# Edits to an antibody Fv against the bacterial UPF0235 protein VR67_13490

An arginine at the end of a histidine- and glycine-rich loop marked the site on the target, the bacterial UPF0235 protein VR67_13490. The starting antibody met its backbone with the heavy chain and its charged side chain with the light chain. All structures and outcomes here were computed rather than measured, so each binding effect is a prediction.

Target sequence: MLDIREDTGGVTIRVRVQPRASKNQLAGEMDGALKVRLAAPPVDGAANRSCCEFIAGLLGVAKTRVEIVHGHTGRNKTVRVAGITAVEARDRLKY

Starting Fv: VH: EVQLVQSGAEVKKPGSSVKVSCKASGGTFSDFVYSWVRQAPGQGLEWMGAIDLFFDVTNYAQKFQGRVTITADESTSTAYMELSSLRSEDTAVYYCARLYGAGGSLGYWGQGTLVTVSS VL: NFMLTQPHSVSESPGKTVTISCTRSSGSITDEDVQWYQQRPGSAPTTVIYEDDQRPSGVPDRFSGSIDSSSNSASLTISGLKTEDEADYYCQSSDDSLDALVFGGGTKLTVL

Predicted structure:
């Protein structure tokens, strides 16, 4: 079961990133975390930015509403999305 | 090509501070996570902290909390590490490094900056 | 949080194969990637393995990385050992709870 925590201004979602995919895509759920496959970033791209941009696209929100709040140095990340409810997030992620 | 060029060696007295610079080239400076790692003579690598410039978040190893400050200047593409209240055991080579990918790899390293703390 | 334990030193003859272990003390070795760095005296570390088993461009294919979840460890294997491989080797991973990087204690490889 995907763990989505709601607060007064948005939601927090745990994400596990899998690199070196052929394209960005959802890869299911593991232990409450959303699995996200990222294509290998170009030299100028950053995985943290790429992860948040992909999630913003999935949720249909502006990129600036998505940020990493924990896990900047590893595959297991905690992502905050402003201005969305847990119900909306589950509907758009289909979990 | 990614390059990290650090400031020169420093000799400091106990109780003073040191600020080491790390000028980055290759790519957009503010897209990345920059980490600081030190190595005392004959010792292993020790992580000090990091800054995620895209999200403007810093995190420090507990050992250095309260003594280390990691900052950056986007206009000069330069990251900084300042260590205060220096002691002789802070004598080390200080490295900056840039993360590569999502998994915590330090893909690019500066040449190192020797800081000697002598009484 | 956890520690990464490496042997203090290993040695082997040129042309042979050496394996350096990196054992994680708590939690799973598979929780985060393992990197391996080579450091020659007086030089900055350089990456020889990232993301468990990937080689950066320019690193010879005689360097390989592997994970053994049953022993909760990672390994760096260097086949066809050359005298230029004599260096210190560090494993490194990430601690999820602290959002911090963790290094192993390092292994001195001597090529006899």
């Amino acid at each position: 079961m995907l763990d989505i925590r709601e607060d007064t201004g948005g939601v927090t979602i745990r994400v596990r990133v899998q690199p070196r995919a052929s394209k960005n895509q959802l890869a299911g759920e593991m232990d409450g975390a959303l699995k996200v496959r990222l294509a290998a970033p170009p030299v100028d791209g950053a995985a943290n930015r790429s992860c948040c941009e992909f999630i913003a696209g999935l949720l249909g929100v502006a990129k600036t509403r998505v940020e990493i709040v924990h896990g900047h140095t590893g595959r297991n990340k905690t992502v905050r999305v402003a201005g969305i409810t847990a119900v909306e997030a589950r509907d758009r992620l289909k979990y | 090509e990614v390059q990290l060029v650090q400031s020169g060696a420093e000799v400091k007295k106990p109780g003073s501070s040191v600020k080491v610079s790390c000028k980055a080239s290759g790519g957009t400076f503010s897209d990345f996570v920059y980490s600081w790692v030190r190595q005392a003579p004959g010792q292993g690598l020790e992580w000090m902290g990091a800054i995620d410039l895209f999200f403007d978040v810093t995190n420090y190893a507990q050992k250095f909390q309260g003594r280390v400050t990691i900052t950056a200047d986007e206009s000069t593409s330069t990251a900084y590490m300042e260590l205060s209240s220096l002691r002789s055991e802070d004598t080390a080579v200080y490295y900056c490094a840039r993360l590569y990918g999502a998994g915590g790899s330090l893909g690019y390293w500066g040449q190192g900056t020797l800081v000697t703390v002598s009484s | 949080n956890f520690m990464l334990t490496q042997p203090h030193s290993v040695s082997e003859s040129p042309g042979k194969t050496v394996t350096i272990s990196c054992t994680r003390s708590s939690g799973s070795i598979t929780d985060e990637d393992v990197q391996w760095y080579q450091q020659r005296p007086g030089s900055a570390p350089t990456t020889v393995i990232y993301e468990d088993d990937q080689r950066p461009s320019g690193v010879p294919d005689r360097f390989s990385g592997s994970i053994d979840s049953s022993s909760n460890s990672a390994s760096l294997t260097i086949s066809g050992l050359k005298t230029e491989d004599e260096a210190d080797y560090y494993c490194q991973s990430s601690d999820d709870s602290l959002d911090a990087l963790v290094f192993g204690g390092g292994t001195k490889l001597t090529v006899l």

Numbering is sequential along each chain and follows no antibody scheme. Binder residues are labelled heavy or light.

At the start, heavy CDR-H1 and CDR-H2 covered the helical region around target Asn48 and Arg49. CDR-H3, CDR-L1 and CDR-L3 gathered around target His70 to Asn76, including that arginine, Arg75, while CDR-L2 met target Pro19 and Arg20.

## Design 1: heavy Leu99→Pro / light Asp33→Ser / light Ser94→Asn

These edits gave a looser predicted binder than the start, which remained the working design. Heavy Pro99 lost the packing on target Thr73, light Ser33 lost the salt bridge to target Arg75, and heavy Ala102 lost its backbone hydrogen bond to that arginine. Light Asn94 added a hydrogen bond to target Thr73, apparently too little to compensate.

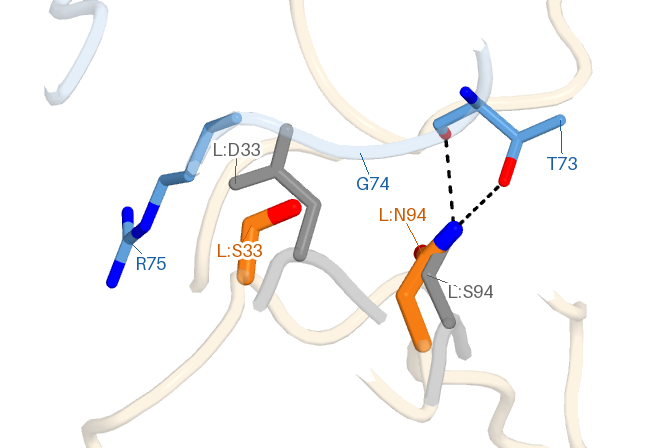
Light Ser94→Asn / light Asp33→Ser beside target Thr73, Gly74 and Arg75, with old side chains gray, new ones orange and target residues blue. Throughout, dashed lines are the polar contacts of just the one model drawn; the discussion ignores those that don't recur across predictions.

## Design 2: heavy Ala102→Phe

Under heavy Ala102→Phe, predicted affinity rose, and the edit entered the working design. The CDR-H3 alanine had packed only against target Val17. The ring also reached target Pro19, Leu38, Pro41 and Ala47, probably filling a hydrophobic recess, while the backbone bond to target Arg75 persisted.

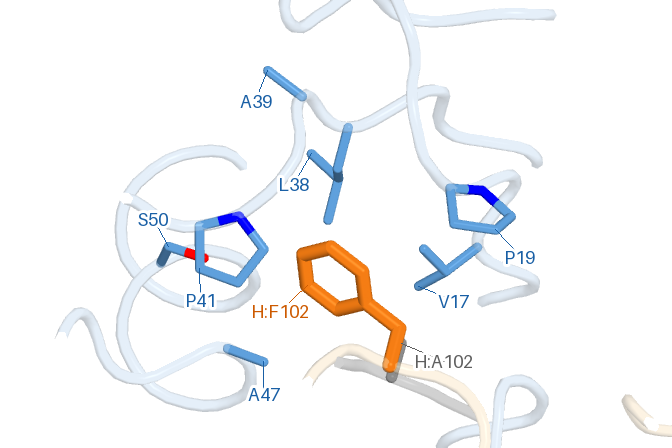
Heavy Ala102→Phe among target Val17, Pro19, Leu38, Pro41 and Ala47.

## Design 3: heavy Leu53→Thr / heavy Val57→Lys / light Gln54→Glu

Carrying these edits, the Fv was predicted to bind worse, and they were dropped. Heavy position 53 made no lasting contact either way, and heavy Lys57 lay against target His72 as valine had. Light Glu54 turned a hydrogen bond with target Arg20 into a salt bridge. These contacts did not explain the decline.

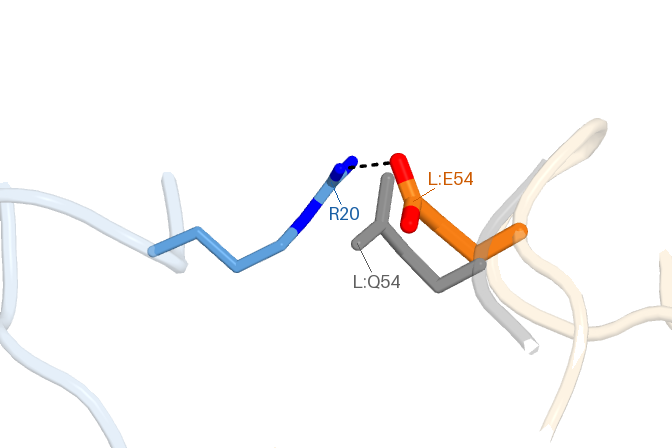
Light Gln54→Glu beside target Arg20.

## Design 4: heavy Gly103→Trp

Heavy Gly103→Trp was computed to be strongly unfavorable and was discarded. The CDR-H3 glycine had only grazed target Thr73, Gly74 and Arg75, yet the tryptophan variant could not be placed reliably. There may have been no room for an indole.

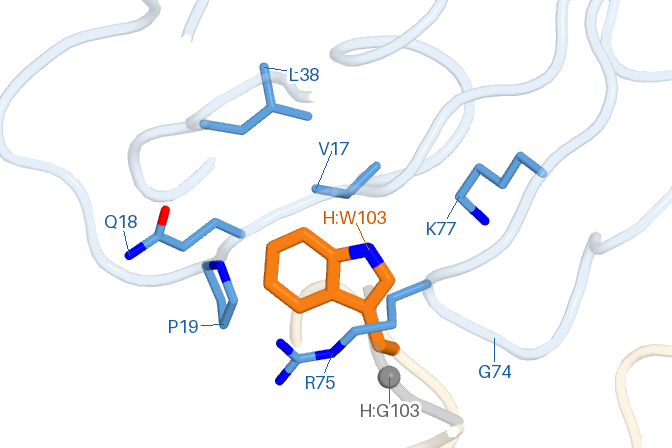
Heavy Gly103→Trp with target Val17, Gln18, Pro19, Gly74 and Arg75.

## Design 5: light Ala100→Asn

Predicted binding after light Ala100→Asn remained comparable, and the working design was unchanged. Both residues merely brushed target Thr73 from CDR-L3, although neighboring light Leu101 gained packing there.

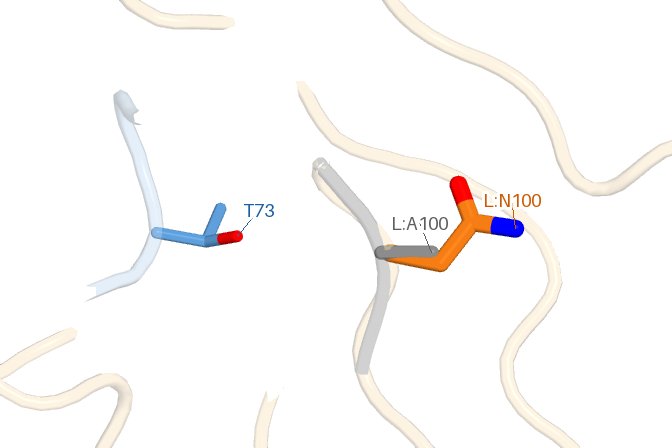
Light Ala100→Asn near target Thr73.

## Design 6: heavy Val57→Lys / light Thr30→Ala / light Asp31→Ser

This combination produced a looser modelled binder and was not kept. The CDR-L1 hydrogen bonds to target Arg16 and Asn76 came from the backbone and survived. Heavy Lys57 still met target His72, while heavy Phe32 lost contact with target Ala46. The lysine, shared with design 3, was a possible cause but was never tested alone.

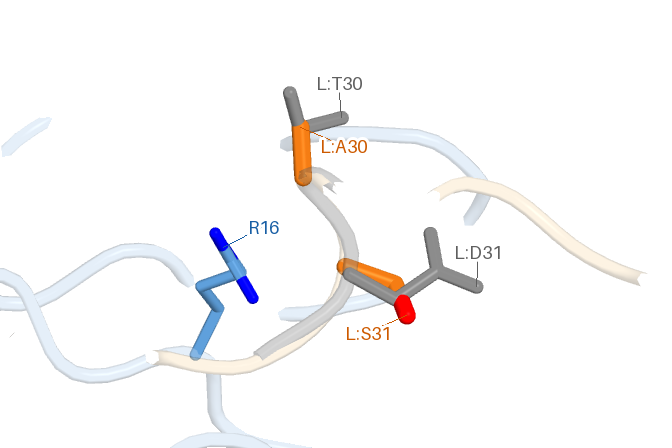
Light Asp31→Ser / light Thr30→Ala beside target Arg16.

## Design 7: heavy Gly104→Lys

Under heavy Gly104→Lys, predicted affinity fell sharply, so glycine stayed. Its backbone had hydrogen-bonded to that of target Thr73, whereas the variant had no dependable binding geometry. Such a close approach probably left little space for a long side chain.

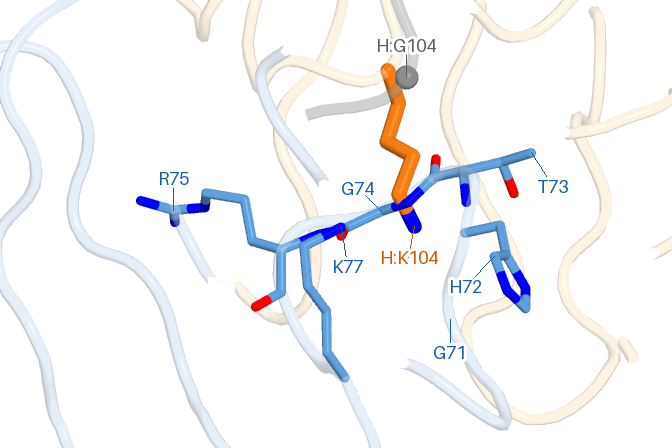
Heavy Gly104→Lys, laid onto the earlier design's pose, with target Gly71 to Arg75 and Lys77.

## Design 8: heavy Gly27→Gln

Carrying heavy Gly27→Gln, the Fv was expected to bind like the working design, which was retained. The CDR-H1 glycine had skimmed target Asp44 and glutamine found no stable partner, consistent with a peripheral position.

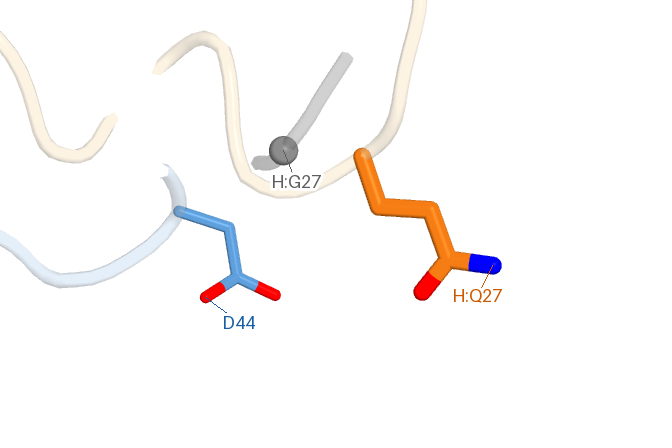
Heavy Gly27→Gln near target Asp44.

## Design 9: heavy Gly103→Tyr

The prediction for heavy Gly103→Tyr was strongly unfavorable, and the edit was dropped. Tyrosine rested against target Pro19, where glycine had lain lightly along target Thr73 to Arg75. Together with design 4, this suggested that the loop depended on glycine's small size or backbone freedom.

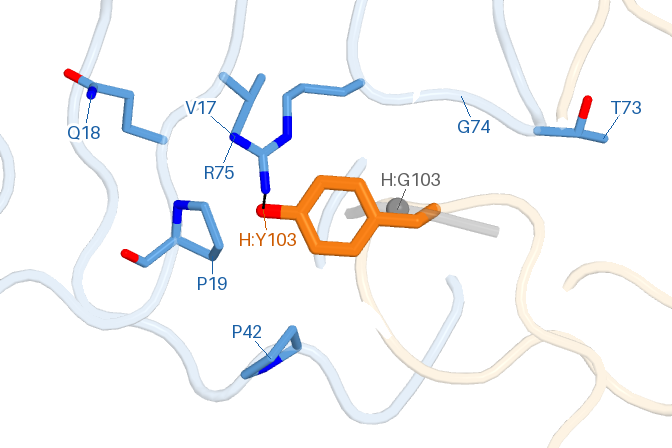
Heavy Gly103→Tyr with target Pro19, Thr73, Gly74 and Arg75.

## Design 10: heavy Phe102→Leu

Modelled binding deteriorated after heavy Phe102→Leu, so phenylalanine stayed. Leucine kept the backbone bond and the packing against target Val17, Leu38 and Ala47, but missed target Pro19 and Pro41. The recess seemed to reward the ring's reach as well as its hydrophobicity.

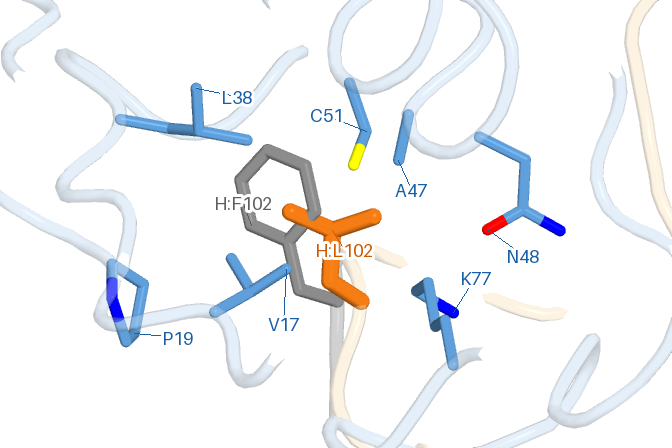
Heavy Phe102→Leu among target Val17, Pro19, Leu38 and Ala47.

## Design 11: heavy Phe55→Gln / light Asp31→Ser / light Gln54→Lys

These edits yielded a far looser predicted binder and were discarded. Heavy Gln55 hydrogen-bonded to the backbone of target Ile68 but gave up the ring's packing on target Asn48 and Cys52. Light Lys54 left target Arg20, plausibly through charge repulsion, and light Glu51 lost its salt bridge there. Light Ser31 kept its backbone bonds. The heavy and light effects could not be separated.

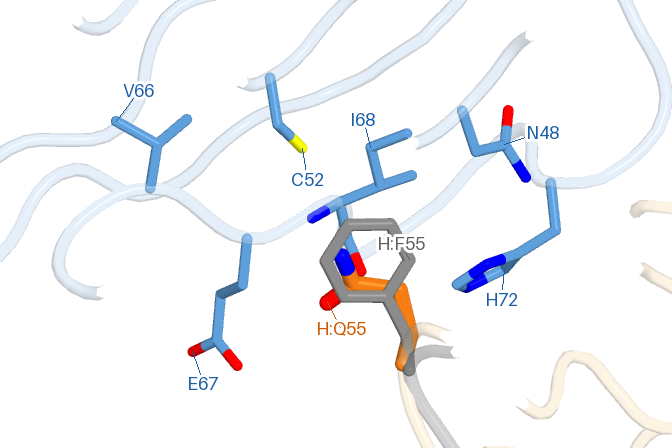
Heavy Phe55→Gln with target Asn48, Cys52, Glu67, Ile68 and His72.

## Design 12: light Ser94→His

Under light Ser94→His, computed affinity hardly moved, and serine was retained. Serine had bonded to the backbone of target Thr73; histidine packed against and hydrogen-bonded to target Thr73 and Gly74. Light Asp99 lost a hydrogen bond to target His72, perhaps offsetting the gain.

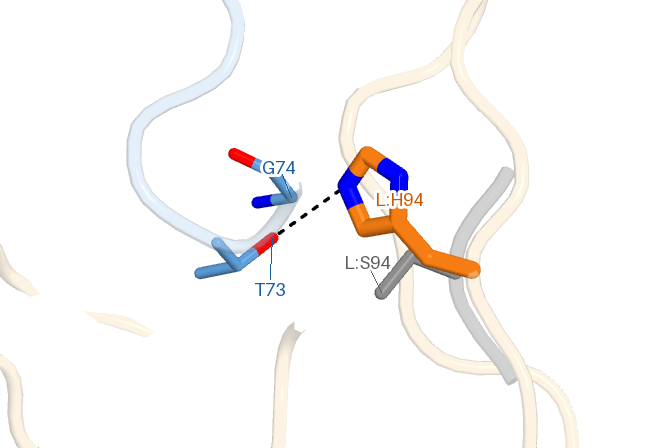
Light Ser94→His beside target Thr73 and Gly74.

## Design 13: heavy Phe102→Asp

Carrying heavy Phe102→Asp, the Fv bound worse in the prediction, and the edit was dropped. Aspartate kept the backbone bond and reached target Lys77, but lost target Pro19, Leu38 and Pro41. New polar contacts elsewhere apparently did not repay placing a short, charged group in nonpolar surroundings.

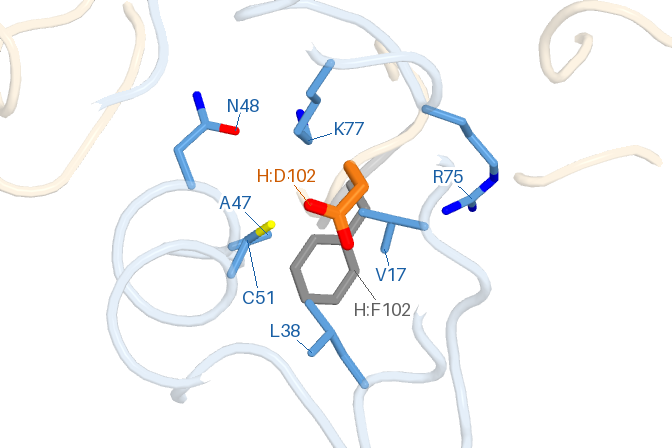
Heavy Phe102→Asp with target Val17, Leu38, Ala47, Arg75 and Lys77.

## Design 14: light Asp96→Asn

Light Asp96→Asn was predicted to be favorable and joined the working design. This CDR-L3 position kept its backbone bond to target His70 and exchanged side-chain contacts with target Asn76 for a hydrogen bond to that residue's backbone. An amide can donate a hydrogen bond where a carboxylate cannot, which may explain the gain. Light Leu101 also settled against target Thr73.

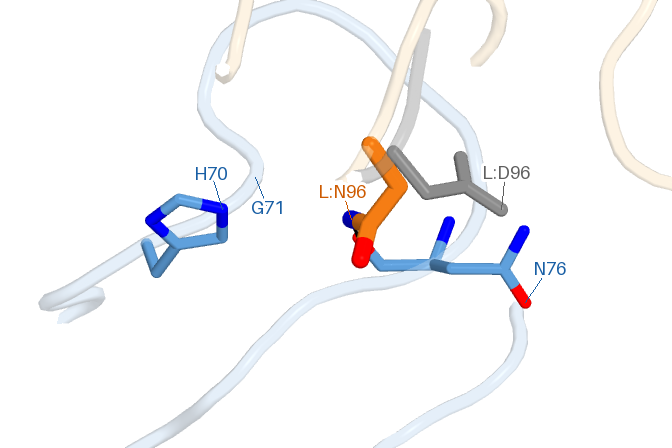
Light Asp96→Asn with target His70, Gly71 and Asn76.

## Design 15: light Asp99→Tyr

Predicted binding deteriorated greatly after light Asp99→Tyr, so aspartate stayed. It had hydrogen-bonded along the backbone of target Gly71, His72 and Thr73, and to the histidine and threonine side chains. Tyrosine only leaned on target His70, and light Asn96 lost its bonds too. The compact carboxylate probably anchored CDR-L3.

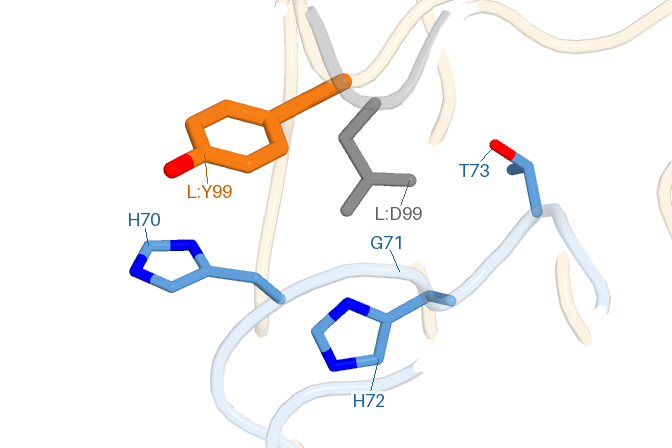
Light Asp99→Tyr beside target His70, Gly71, His72 and Thr73.

## Design 16: heavy Leu53→Thr / heavy Val57→Tyr / light Ser94→Asn

This set gave about as tight a modelled binder as the working design and was not adopted. Heavy Thr53 remained without a steady partner, heavy Tyr57 took over valine's contact with target His72, and light Asn94 added a hydrogen bond to target Thr73. Heavy Tyr100 lost its contacts with target Pro41, so gains and losses may have cancelled.

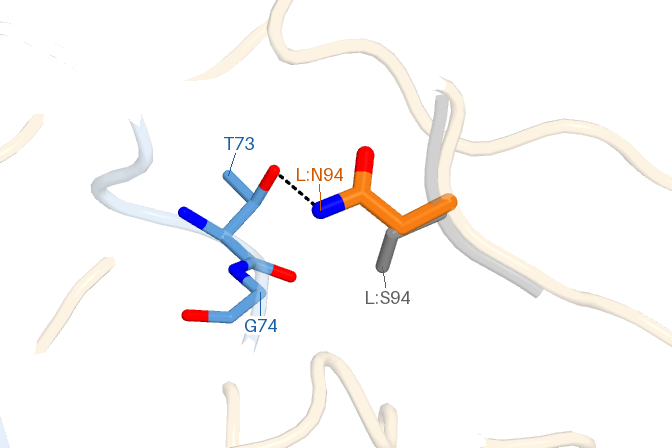
Light Ser94→Asn beside target Thr73 and Gly74.

## Design 17: heavy Val57→Tyr / light Asp33→Tyr / light Leu101→Ile

Under these edits, predicted affinity rose, and all were carried forward. Light Tyr33 replaced the salt bridge to target Arg75 with a hydrogen bond, still packed against it, and also reached target Pro19. Heavy Tyr57 and light Ile101 preserved contacts with target His72 and Thr73, respectively. The broader packing of light Tyr33 was a plausible cause, but no variant isolated it.

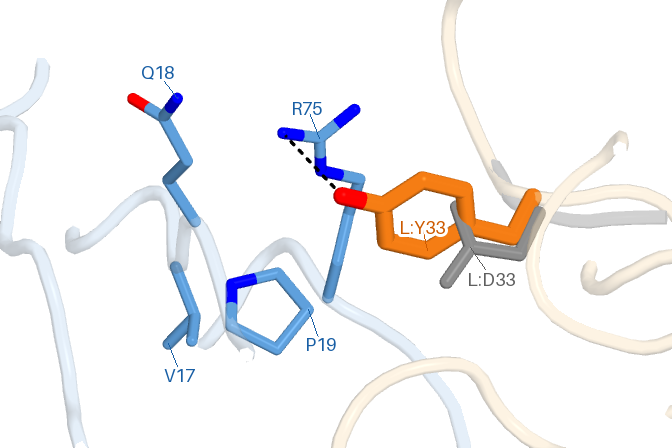
Light Asp33→Tyr with target Val17, Gln18, Pro19 and Arg75.

## The final design

Design 17 was the best overall and was predicted to bind far better than the start, with a confidently modelled interface. It carried heavy Val57→Tyr / heavy Ala102→Phe / light Asp33→Tyr / light Asp96→Asn / light Leu101→Ile.

Final Fv: VH: EVQLVQSGAEVKKPGSSVKVSCKASGGTFSDFVYSWVRQAPGQGLEWMGAIDLFFDYTNYAQKFQGRVTITADESTSTAYMELSSLRSEDTAVYYCARLYGFGGSLGYWGQGTLVTVSS VL: NFMLTQPHSVSESPGKTVTISCTRSSGSITDEYVQWYQQRPGSAPTTVIYEDDQRPSGVPDRFSGSIDSSSNSASLTISGLKTEDEADYYCQSSDNSLDAIVFGGGTKLTVL

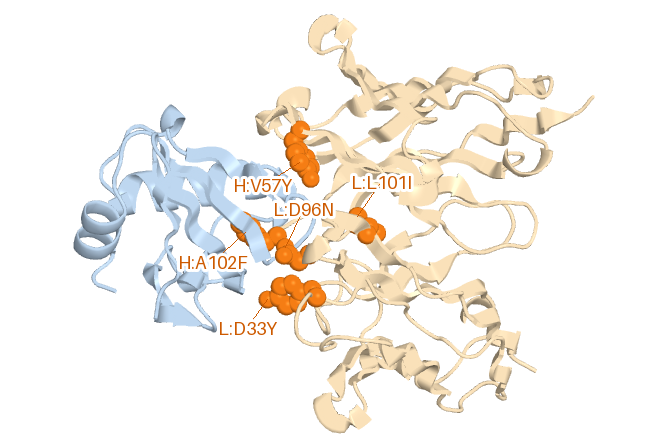
The whole final complex, with the target pale blue, the binder pale orange and side chains that differ from the start as orange spheres.

## What the target asked of a binder

The predictions favored a binder that filled the hydrophobic patch around target Val17, Pro19 and Leu38 while hydrogen-bonding along target His70 to Asn76. Phenylalanine at heavy 102 served the patch better than alanine, leucine or aspartate. Along the loop, they favored aspartate at light 99, a neutral amide at light 96 and glycine at heavy 103 and 104.

With support only from combined edits, they also favored aromatic residues at heavy 55 and light 33, and keeping light Glu51 and Gln54 against target Arg20. Heavy 27, light 94 and light 100 tolerated change without clear benefit.

The predictions argued against bulky replacements for those CDR-H3 glycines or for light Asp99 and, less certainly, against lysine at heavy 57 or light 54.